The target was an exosome protein from the archaeal group Candidatus Woesearchaeota, possibly a single domain of it. The site spanned several strands bearing hydrophobic and charged side chains, with adjoining loops and a helix.

Target sequence: MKIAHSAEVSVFCKDYEDYALVKNGLLQFFPFNIEEEKVQVRESTAEGLSGNIIKVAEVRIDKERDIRAFMENLLSALGKEGTATLLSQIESRLDDELFFYIRIDKKQWSKDGRAVLTDSGNCYHVKLAVAAFPKKREAAAALLRKFLSDFA

Starting 63-residue minibinder: MKKKKISKSERRKMLDELEALILELQEYSIEIRTAINPKEKRKAIKEYGKAAKKAIKIAKELR

A model of the two together, with the target as the first chain:
């Protein structure tokens, strides 16, 4: 069952954070060799007047096998409780363009490998382009519900 | 009416700050679009407004 056309993870890193640790956490979302899959980490950096540095890193995948492995890894890490939370929040996380959003706590993921849902904007941003057919909200919600129910 | 002369070094620093504010605005825009918690959404909107005001101020000084 194809769940998404693409998956993307992005993170903003402030200068008081360890970028190597944060970037390694970004790579941790992908339980496969991204170089063999020809997936690139896109990075941007800017420095403000006070010398503060902001870095952005993101990875996007669009192969069905890779997206499945990504989702299975994430839902396994979230566990039954985290997956049940996502299941209960499908409507609030699904936008009109059929993108589904998940926020993963930055510190717990990057330091401990623990997947914890957060409402904070200081997070890893997961974005799924839901592969609904027909391309309608109801079909996307049903697909997500079916997929997530196997892990709750 | 004469504008205050800005050194080449000062102008470069102001442009760098503007670039950093653009990244902040991008971050807050994502937070606003994807927030499911109303308190977090209001917080992100407030921070977006602060960054936008700073960016406008810098742009006016660069003119």
């Amino acid at each position: 069952m194809k769940i998404a056309h693409s998956a993307e993870v992005s993170v903003f890193c402030k200068d008081y954070e360890d970028y190597a640790l944060v970037k390694n956490g970004l790579l941790q979302f992908f339980p496969f060799n991204i170089e063999e899959e020809k997936v690139q980490v896109r990075e941007s950096t800017a420095e403000g007047l006070s010398g503060n540095i902001i870095k952005v890193a993101e990875v996007r995948i669009d192969k069905e096998r890779d997206i499945r492995a990504f989702m299975e890894n994430l839902l396994s890490a979230l566990g039954k409780e985290g997956t049940a939370t996502l299941l209960s929040q499908i409507e609030s996380r699904l936008d009109d363009e059929l993108f589904f959003y998940i926020r993963i706590d930055k510190k717990q993921w990057s330091k401990d490998g623990r997947a914890v849902l957060t409402d904070s904007g200081n997070c890893y941003h997961v974005k799924l382009a839901v592969a609904a057919f027909p391309k309608k909200r109801e079909a996307a919600a049903a697909l997500l519900r079916k997929f997530l129910s196997d892990f709750a | 009416m004469k504008k205050k002369k800005i050194s080449k070094s000062e102008r470069r620093k102001m442009l760098d700050e503007l670039e950093a504010l653009i990244l902040e605005l991008q971050e807050y825009s994502i937070e606003i679009r994807t927030a499911i918690n109303p308190k977090e959404k209001r917080k992100a909107i407030k921070e977006y407004g602060k960054a936008a005001k700073k960016a406008i101020k810098i742009a006016k000084e660069l003119r």

All structures and binding outcomes here were computed, not measured. Each variant changed the reference, the best binder up to that point.

## Variant 1

A20V with R33K was predicted to bind far better, and became the reference. In the binder's first helix, Ala20 had only grazed the target, whereas valine nestled against target Ala46, Glu47 and Ile54, plausibly filling spare room. Lys33 formed a salt bridge to target Glu97 that arginine had not. Either change could have driven the gain.

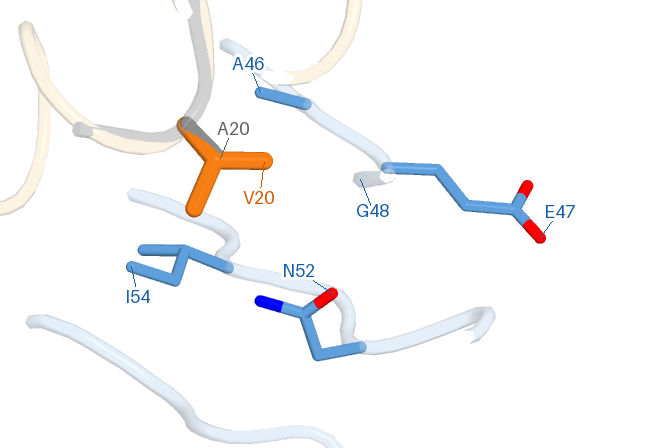
A20V beside target Ala46, Glu47 and Ile54, with the old side chain gray, the new one orange and target residues blue. Each close-up shows one of several predicted models, with close polar atoms joined by dashes; the text follows the consensus of the predictions, so the two can differ.

## Variant 2

Predicted affinity fell sharply with V20I, E27V and A35L, which were discarded. No reliable complex emerged. Isoleucine may have overfilled the space at binder position 20, and Val27 could not replace glutamate's salt bridge to target Lys14. Loop residue Ala35 had only brushed target Arg103.

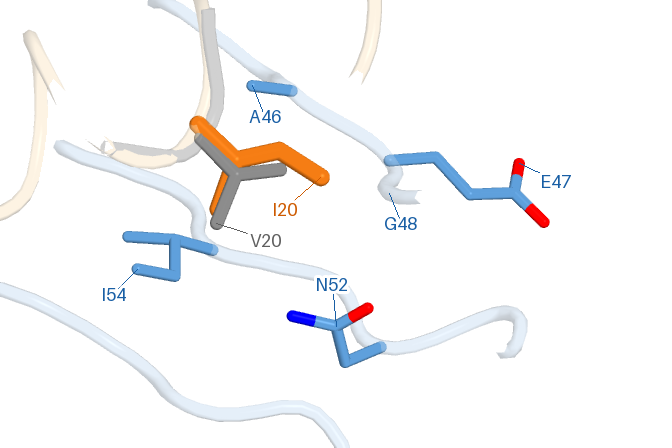
V20I overlaid on the earlier pose, near target Ala46, Glu47 and Ile54.

## Variant 3

E19A, I30L and T34S improved predicted binding and were carried forward. Binder Leu30 kept isoleucine's contact with target His125 but left Phe12, which binder Gln26 now met. Ser34, like threonine, lay against target Tyr101 and hydrogen-bonded to Arg103, while position 19 stayed marginal. The Lys33 salt bridge disappeared, so the contacts did not readily explain the gain.

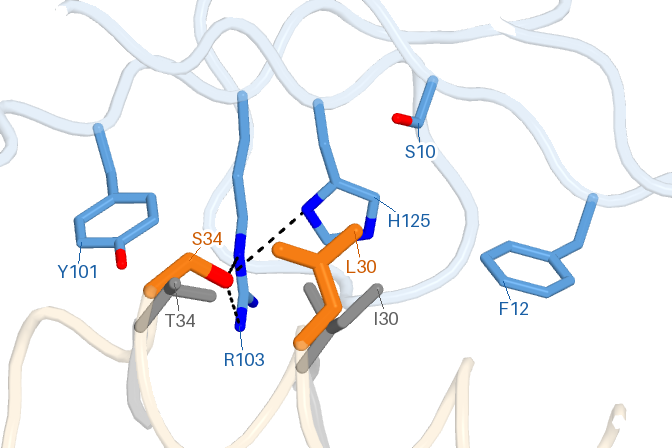
I30L and T34S with target Phe12, Tyr101, Arg103 and His125.

## Variant 4

E24A, I36F and E40V were predicted to be strongly deleterious and were dropped. In the binder's loop, Phe36 added target Ser92 to isoleucine's contacts with Arg93 and Asp119. Val40, in the second helix, leaned on target Asp119, and position 24 still skimmed Ile54. Nonpolar bulk may have suited this polar patch poorly.

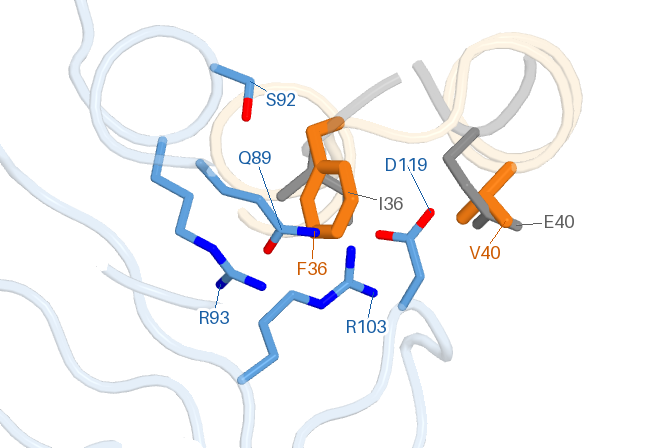
I36F and E40V near target Ser92, Arg93 and Asp119.

## Variant 5

The pair A19V and E27R was predicted to bind worse and was not kept. Binder Arg27 still touched target Phe12, but put a positive charge beside Lys14, the likeliest cost. Binder Glu24 took over the salt bridge, and Val19 settled against target Ala46 while Leu23 lost that contact.

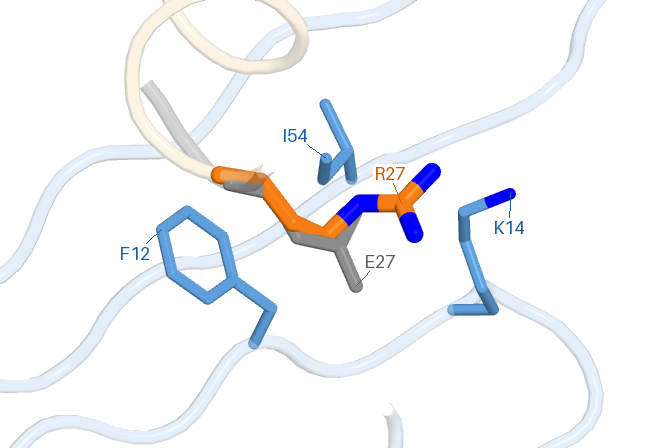
E27R beside target Phe12 and Lys14.

## Variant 6

With E27Y, L30I, E31I and N37D, predicted binding was greatly reduced, and the reference stood. Binder Tyr27 retained target Phe12 but gave up the Lys14 salt bridge, a plausible penalty. Ile30 and Ile31 preserved their predecessors' contacts, and Asp37 lost a faint one with target Asp119. A new salt bridge from binder Glu40 to target Arg103 did not compensate.

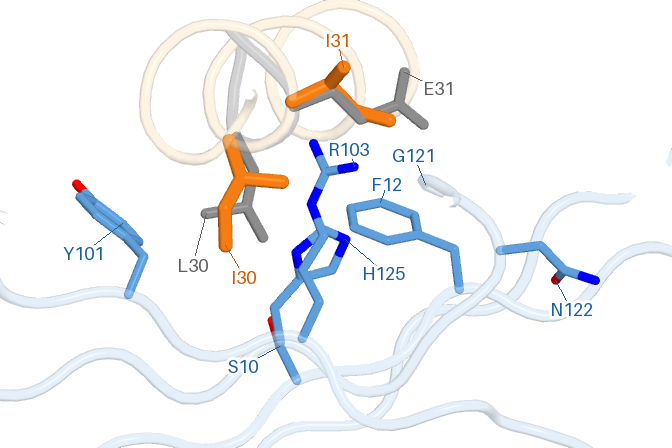
L30I and E31I near target Arg103, Gly121 and His125.

## Variant 7

L23R and E40D were predicted to be neutral and were not adopted. Binder Arg23 lay across target Ala46 and Ile54 as leucine had, reached Val56 and hydrogen-bonded to Ser44; its long aliphatic stem apparently substituted for leucine. Asp40 sat near the like-charged target Asp119, so opposing effects may have cancelled.

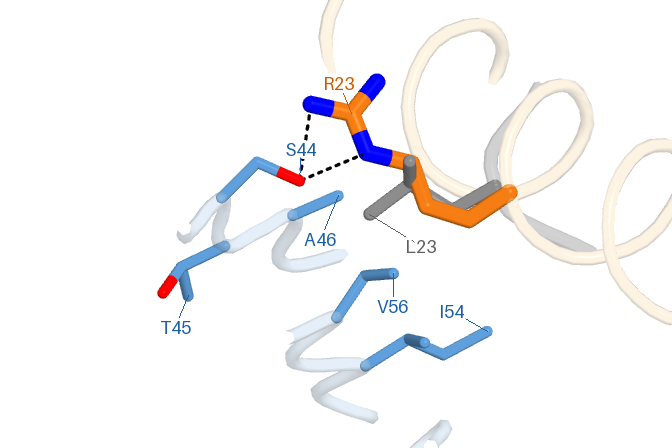
L23R among target Ser44, Ala46, Ile54 and Val56.

## Variant 8

Predicted binding was essentially unchanged by S29G, E31L, N37T and E40S, so none was retained. Binder Leu31 added contact with target His125 and kept the hydrogen bond to Arg103, which used the binder's backbone and so needed no particular side chain. Ser40 hydrogen-bonded to target Asp119, and Lys33 regained Glu97. Position 29 stayed off the interface and 37 at its fringe.

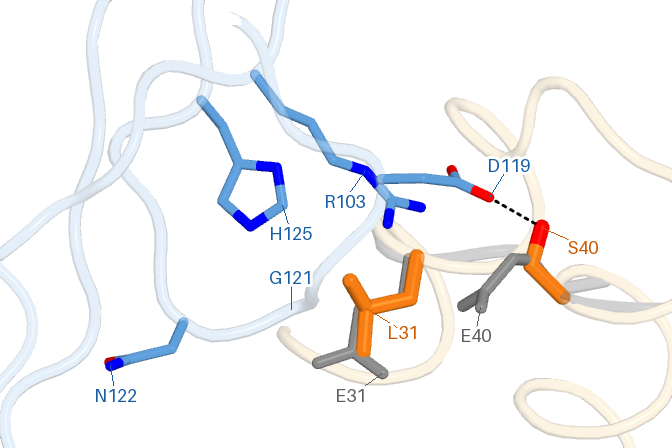
E31L and E40S with target Arg103, Asp119 and His125.

## Variant 9

Predicted affinity rose with L15E, Q26Y, E31N and K46R, giving a new reference. Binder Tyr26 kept glutamine's contact with target Phe12 and extended to hydrogen-bond with Glu58. Asn31 added a hydrogen bond to target His125 while preserving the contacts with Arg103 and Gly121. These two probably mattered most, since binder positions 15 and 46 made no lasting target contact.

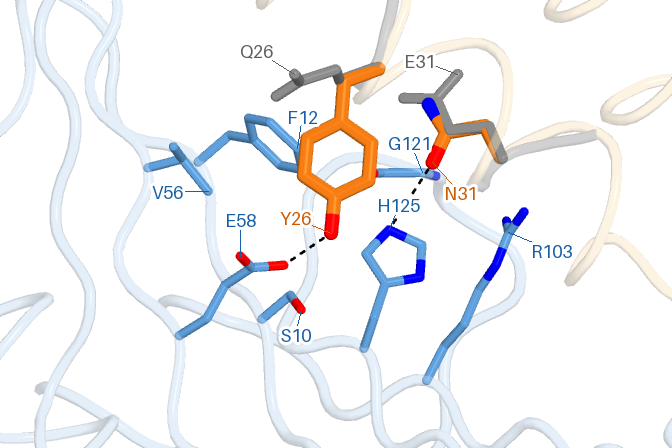
E31N and Q26Y with target Phe12, Glu58, Arg103 and His125.

## Variant 10

K8P and M14L left predicted affinity about level and were set aside. Both positions lay early in the binder's first helix and engaged the target neither before nor after.

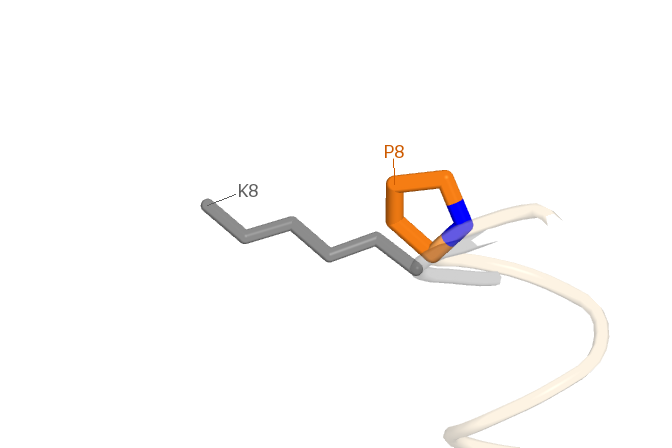
K8P, with no target residue near enough to draw.

## Variant 11

A variant carrying D16P, L30F and I36M was predicted to bind worse and was dropped. Binder Phe30 reached beyond target His125 to Ser10 and Phe12, but Ser34 lost its hydrogen bond to His125, perhaps through crowding. Met36 traded target Ser92 for Gln89, and Glu40 left Asp119. Pro16 hardly met the target and may have strained the helix.

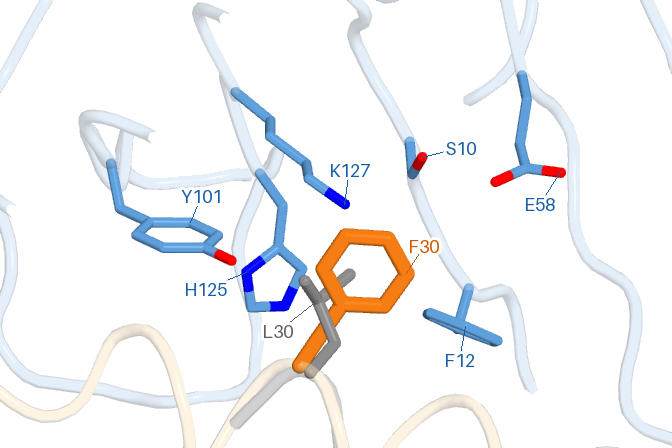
L30F among target Ser10, Phe12 and His125.

## Variant 12

E17K, Y26A, S34N and I36R were predicted to be highly deleterious and were rejected. With no dependable pose, the causes could only be inferred. Binder Ala26 could not reach target Glu58, Asn34 may have disturbed serine's hydrogen bonds, and Arg36 would have brought positive charge toward target Arg93. Glu17 had been peripheral.

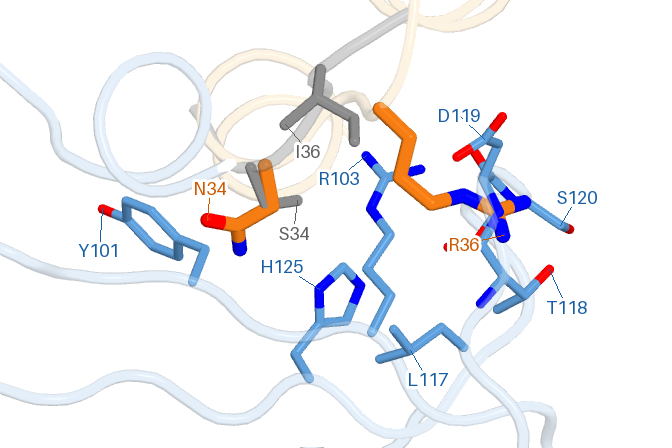
S34N and I36R overlaid on the earlier pose, near target Tyr101, Arg103 and Asp119.

## Variant 13

I22F and R42A made no appreciable difference to predicted binding, and the reference stayed. Neither position, one in each binder helix, held a target contact with either side chain. Binder Leu23 lost touch with target Thr45 at no evident cost.

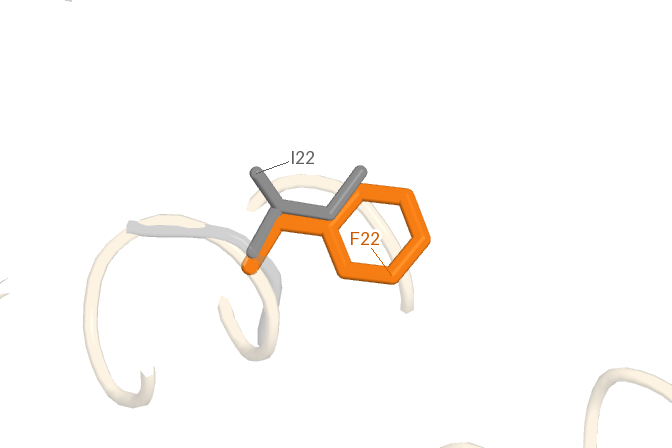
I22F, with no target residue within drawing range.

## Variant 14

D16H, N31Y, N37H and E40Y cut predicted affinity steeply and were abandoned. The complex could not be modelled with confidence. Tyrosine may have been too large for binder Asn31's place by target Gly121 and His125, and rings at 37 and 40 may have crowded target Asp119. Asp16 had merely skirted target Glu47.

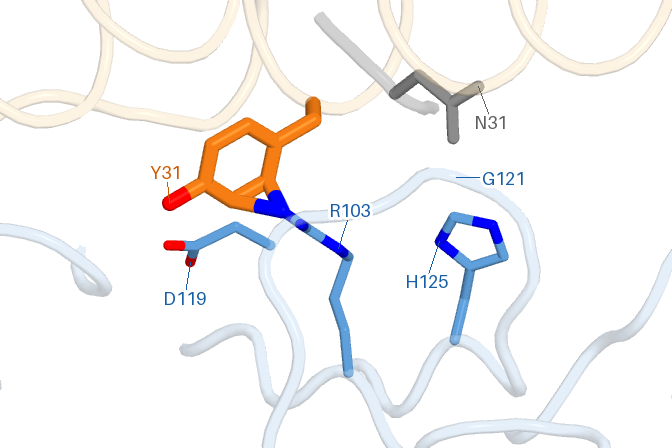
N31Y near target Arg103, Gly121 and His125.

## Variant 15

Together, K13V, Y26N, E27M and S34E were predicted to bind much worse and were not kept. No trustworthy pose was found. Binder Met27 lacked the charge for target Lys14, Asn26 was probably too short for Glu58, and Glu34 was perhaps too long for serine's niche. Val13 also shortened a side chain that had rested on target Leu49.

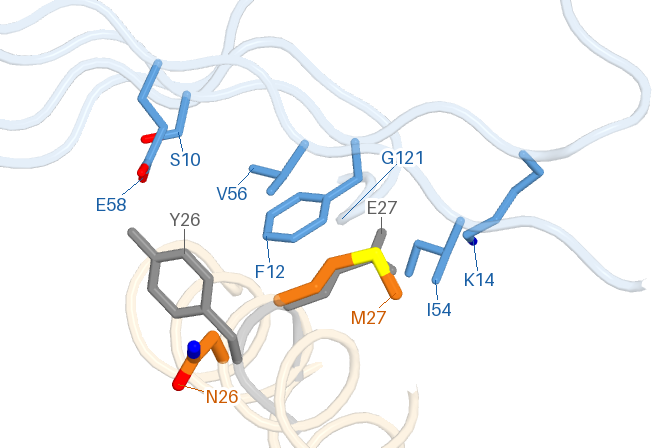
E27M and Y26N overlaid on the earlier pose, near target Phe12, Lys14 and Glu58.

## Variant 16

The combination of K13L, E24W, Y26R and E40D was predicted to be neutral and was not adopted. Binder Arg26 kept target Phe12 and replaced tyrosine's hydrogen bond to Glu58 with a salt bridge, suggesting that either long, polar-tipped side chain could serve. Leu13 held on to target Leu49, Trp24 gained contact with Lys14 and Ile54, and Asp40 drew back from Asp119.

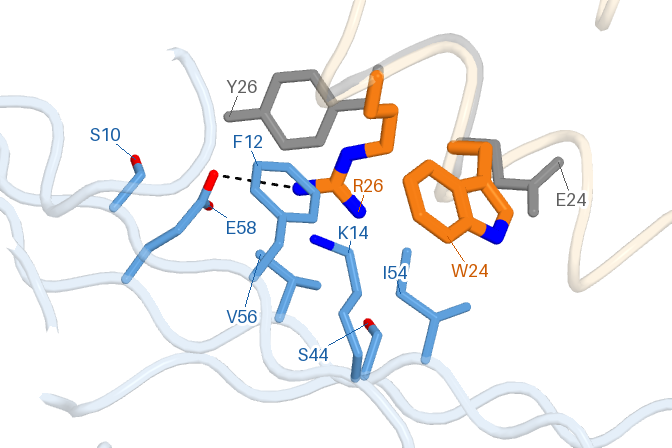
Y26R and E24W with target Phe12, Lys14, Ile54 and Glu58.

## Variant 17

With D16G and R63A, predicted binding held steady, and the reference remained. Binder position 16 still only grazed the target around Glu47, and the terminal position 63 stayed clear of it. Binder Val20, Leu23 and Ile36 picked up contacts without evident benefit.

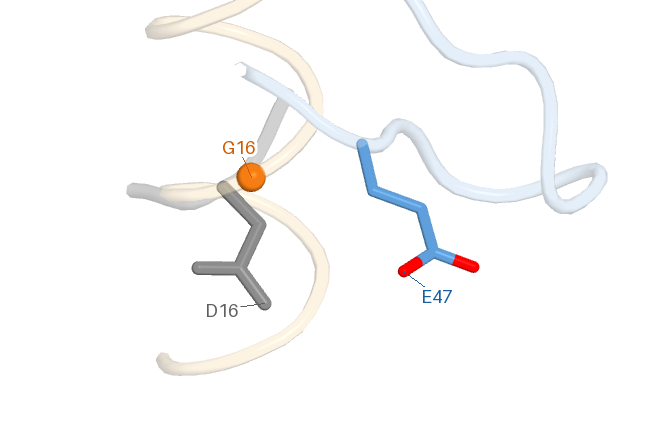
D16G beside target Glu47.

## The final design

Variant 9 was the best overall, with a confidently modelled interface and far better predicted binding than the start. It carried L15E, E19A, A20V, Q26Y, I30L, E31N, R33K, T34S and K46R.

Final sequence: MKKKKISKSERRKMEDELAVLILELYEYSLNIKSAINPKEKRKAIREYGKAAKKAIKIAKELR

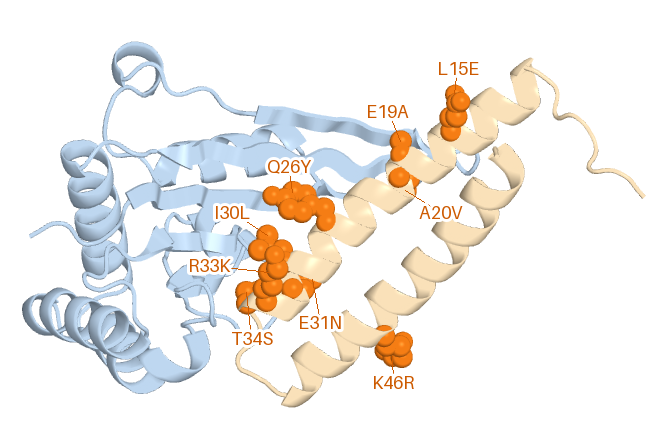
The final complex, with the target pale blue, the binder pale orange and side chains that differ from the start as orange spheres.

## What the predictions favored

Because changes always came in groups, these preferences were inferences. The binder's first helix carried most of the interface. The predictions favored a compact hydrophobic valine at 20 and leucine at 23 against the target patch around Ala46 and Ile54, with arginine tolerated at 23. Around target Phe12, they favored a long side chain at 26 able to bond with Glu58, and glutamate at 27 to pair with Lys14. Every variant that replaced Glu27 was predicted to bind worse.

Further along, they favored leucine at 30 and small hydrogen-bonding residues, Asn31 and Ser34, by target Arg103 and His125, with Lys33 against Tyr101 and the loop's Ile36 against Ser92 and Arg93. Positive charge at 27, short side chains at 26, aromatic rings at 30 or 31, large residues at 34 and replacements for Ile36 appeared only in variants with reduced predicted affinity. Changes confined to positions away from the interface offered no predicted gain.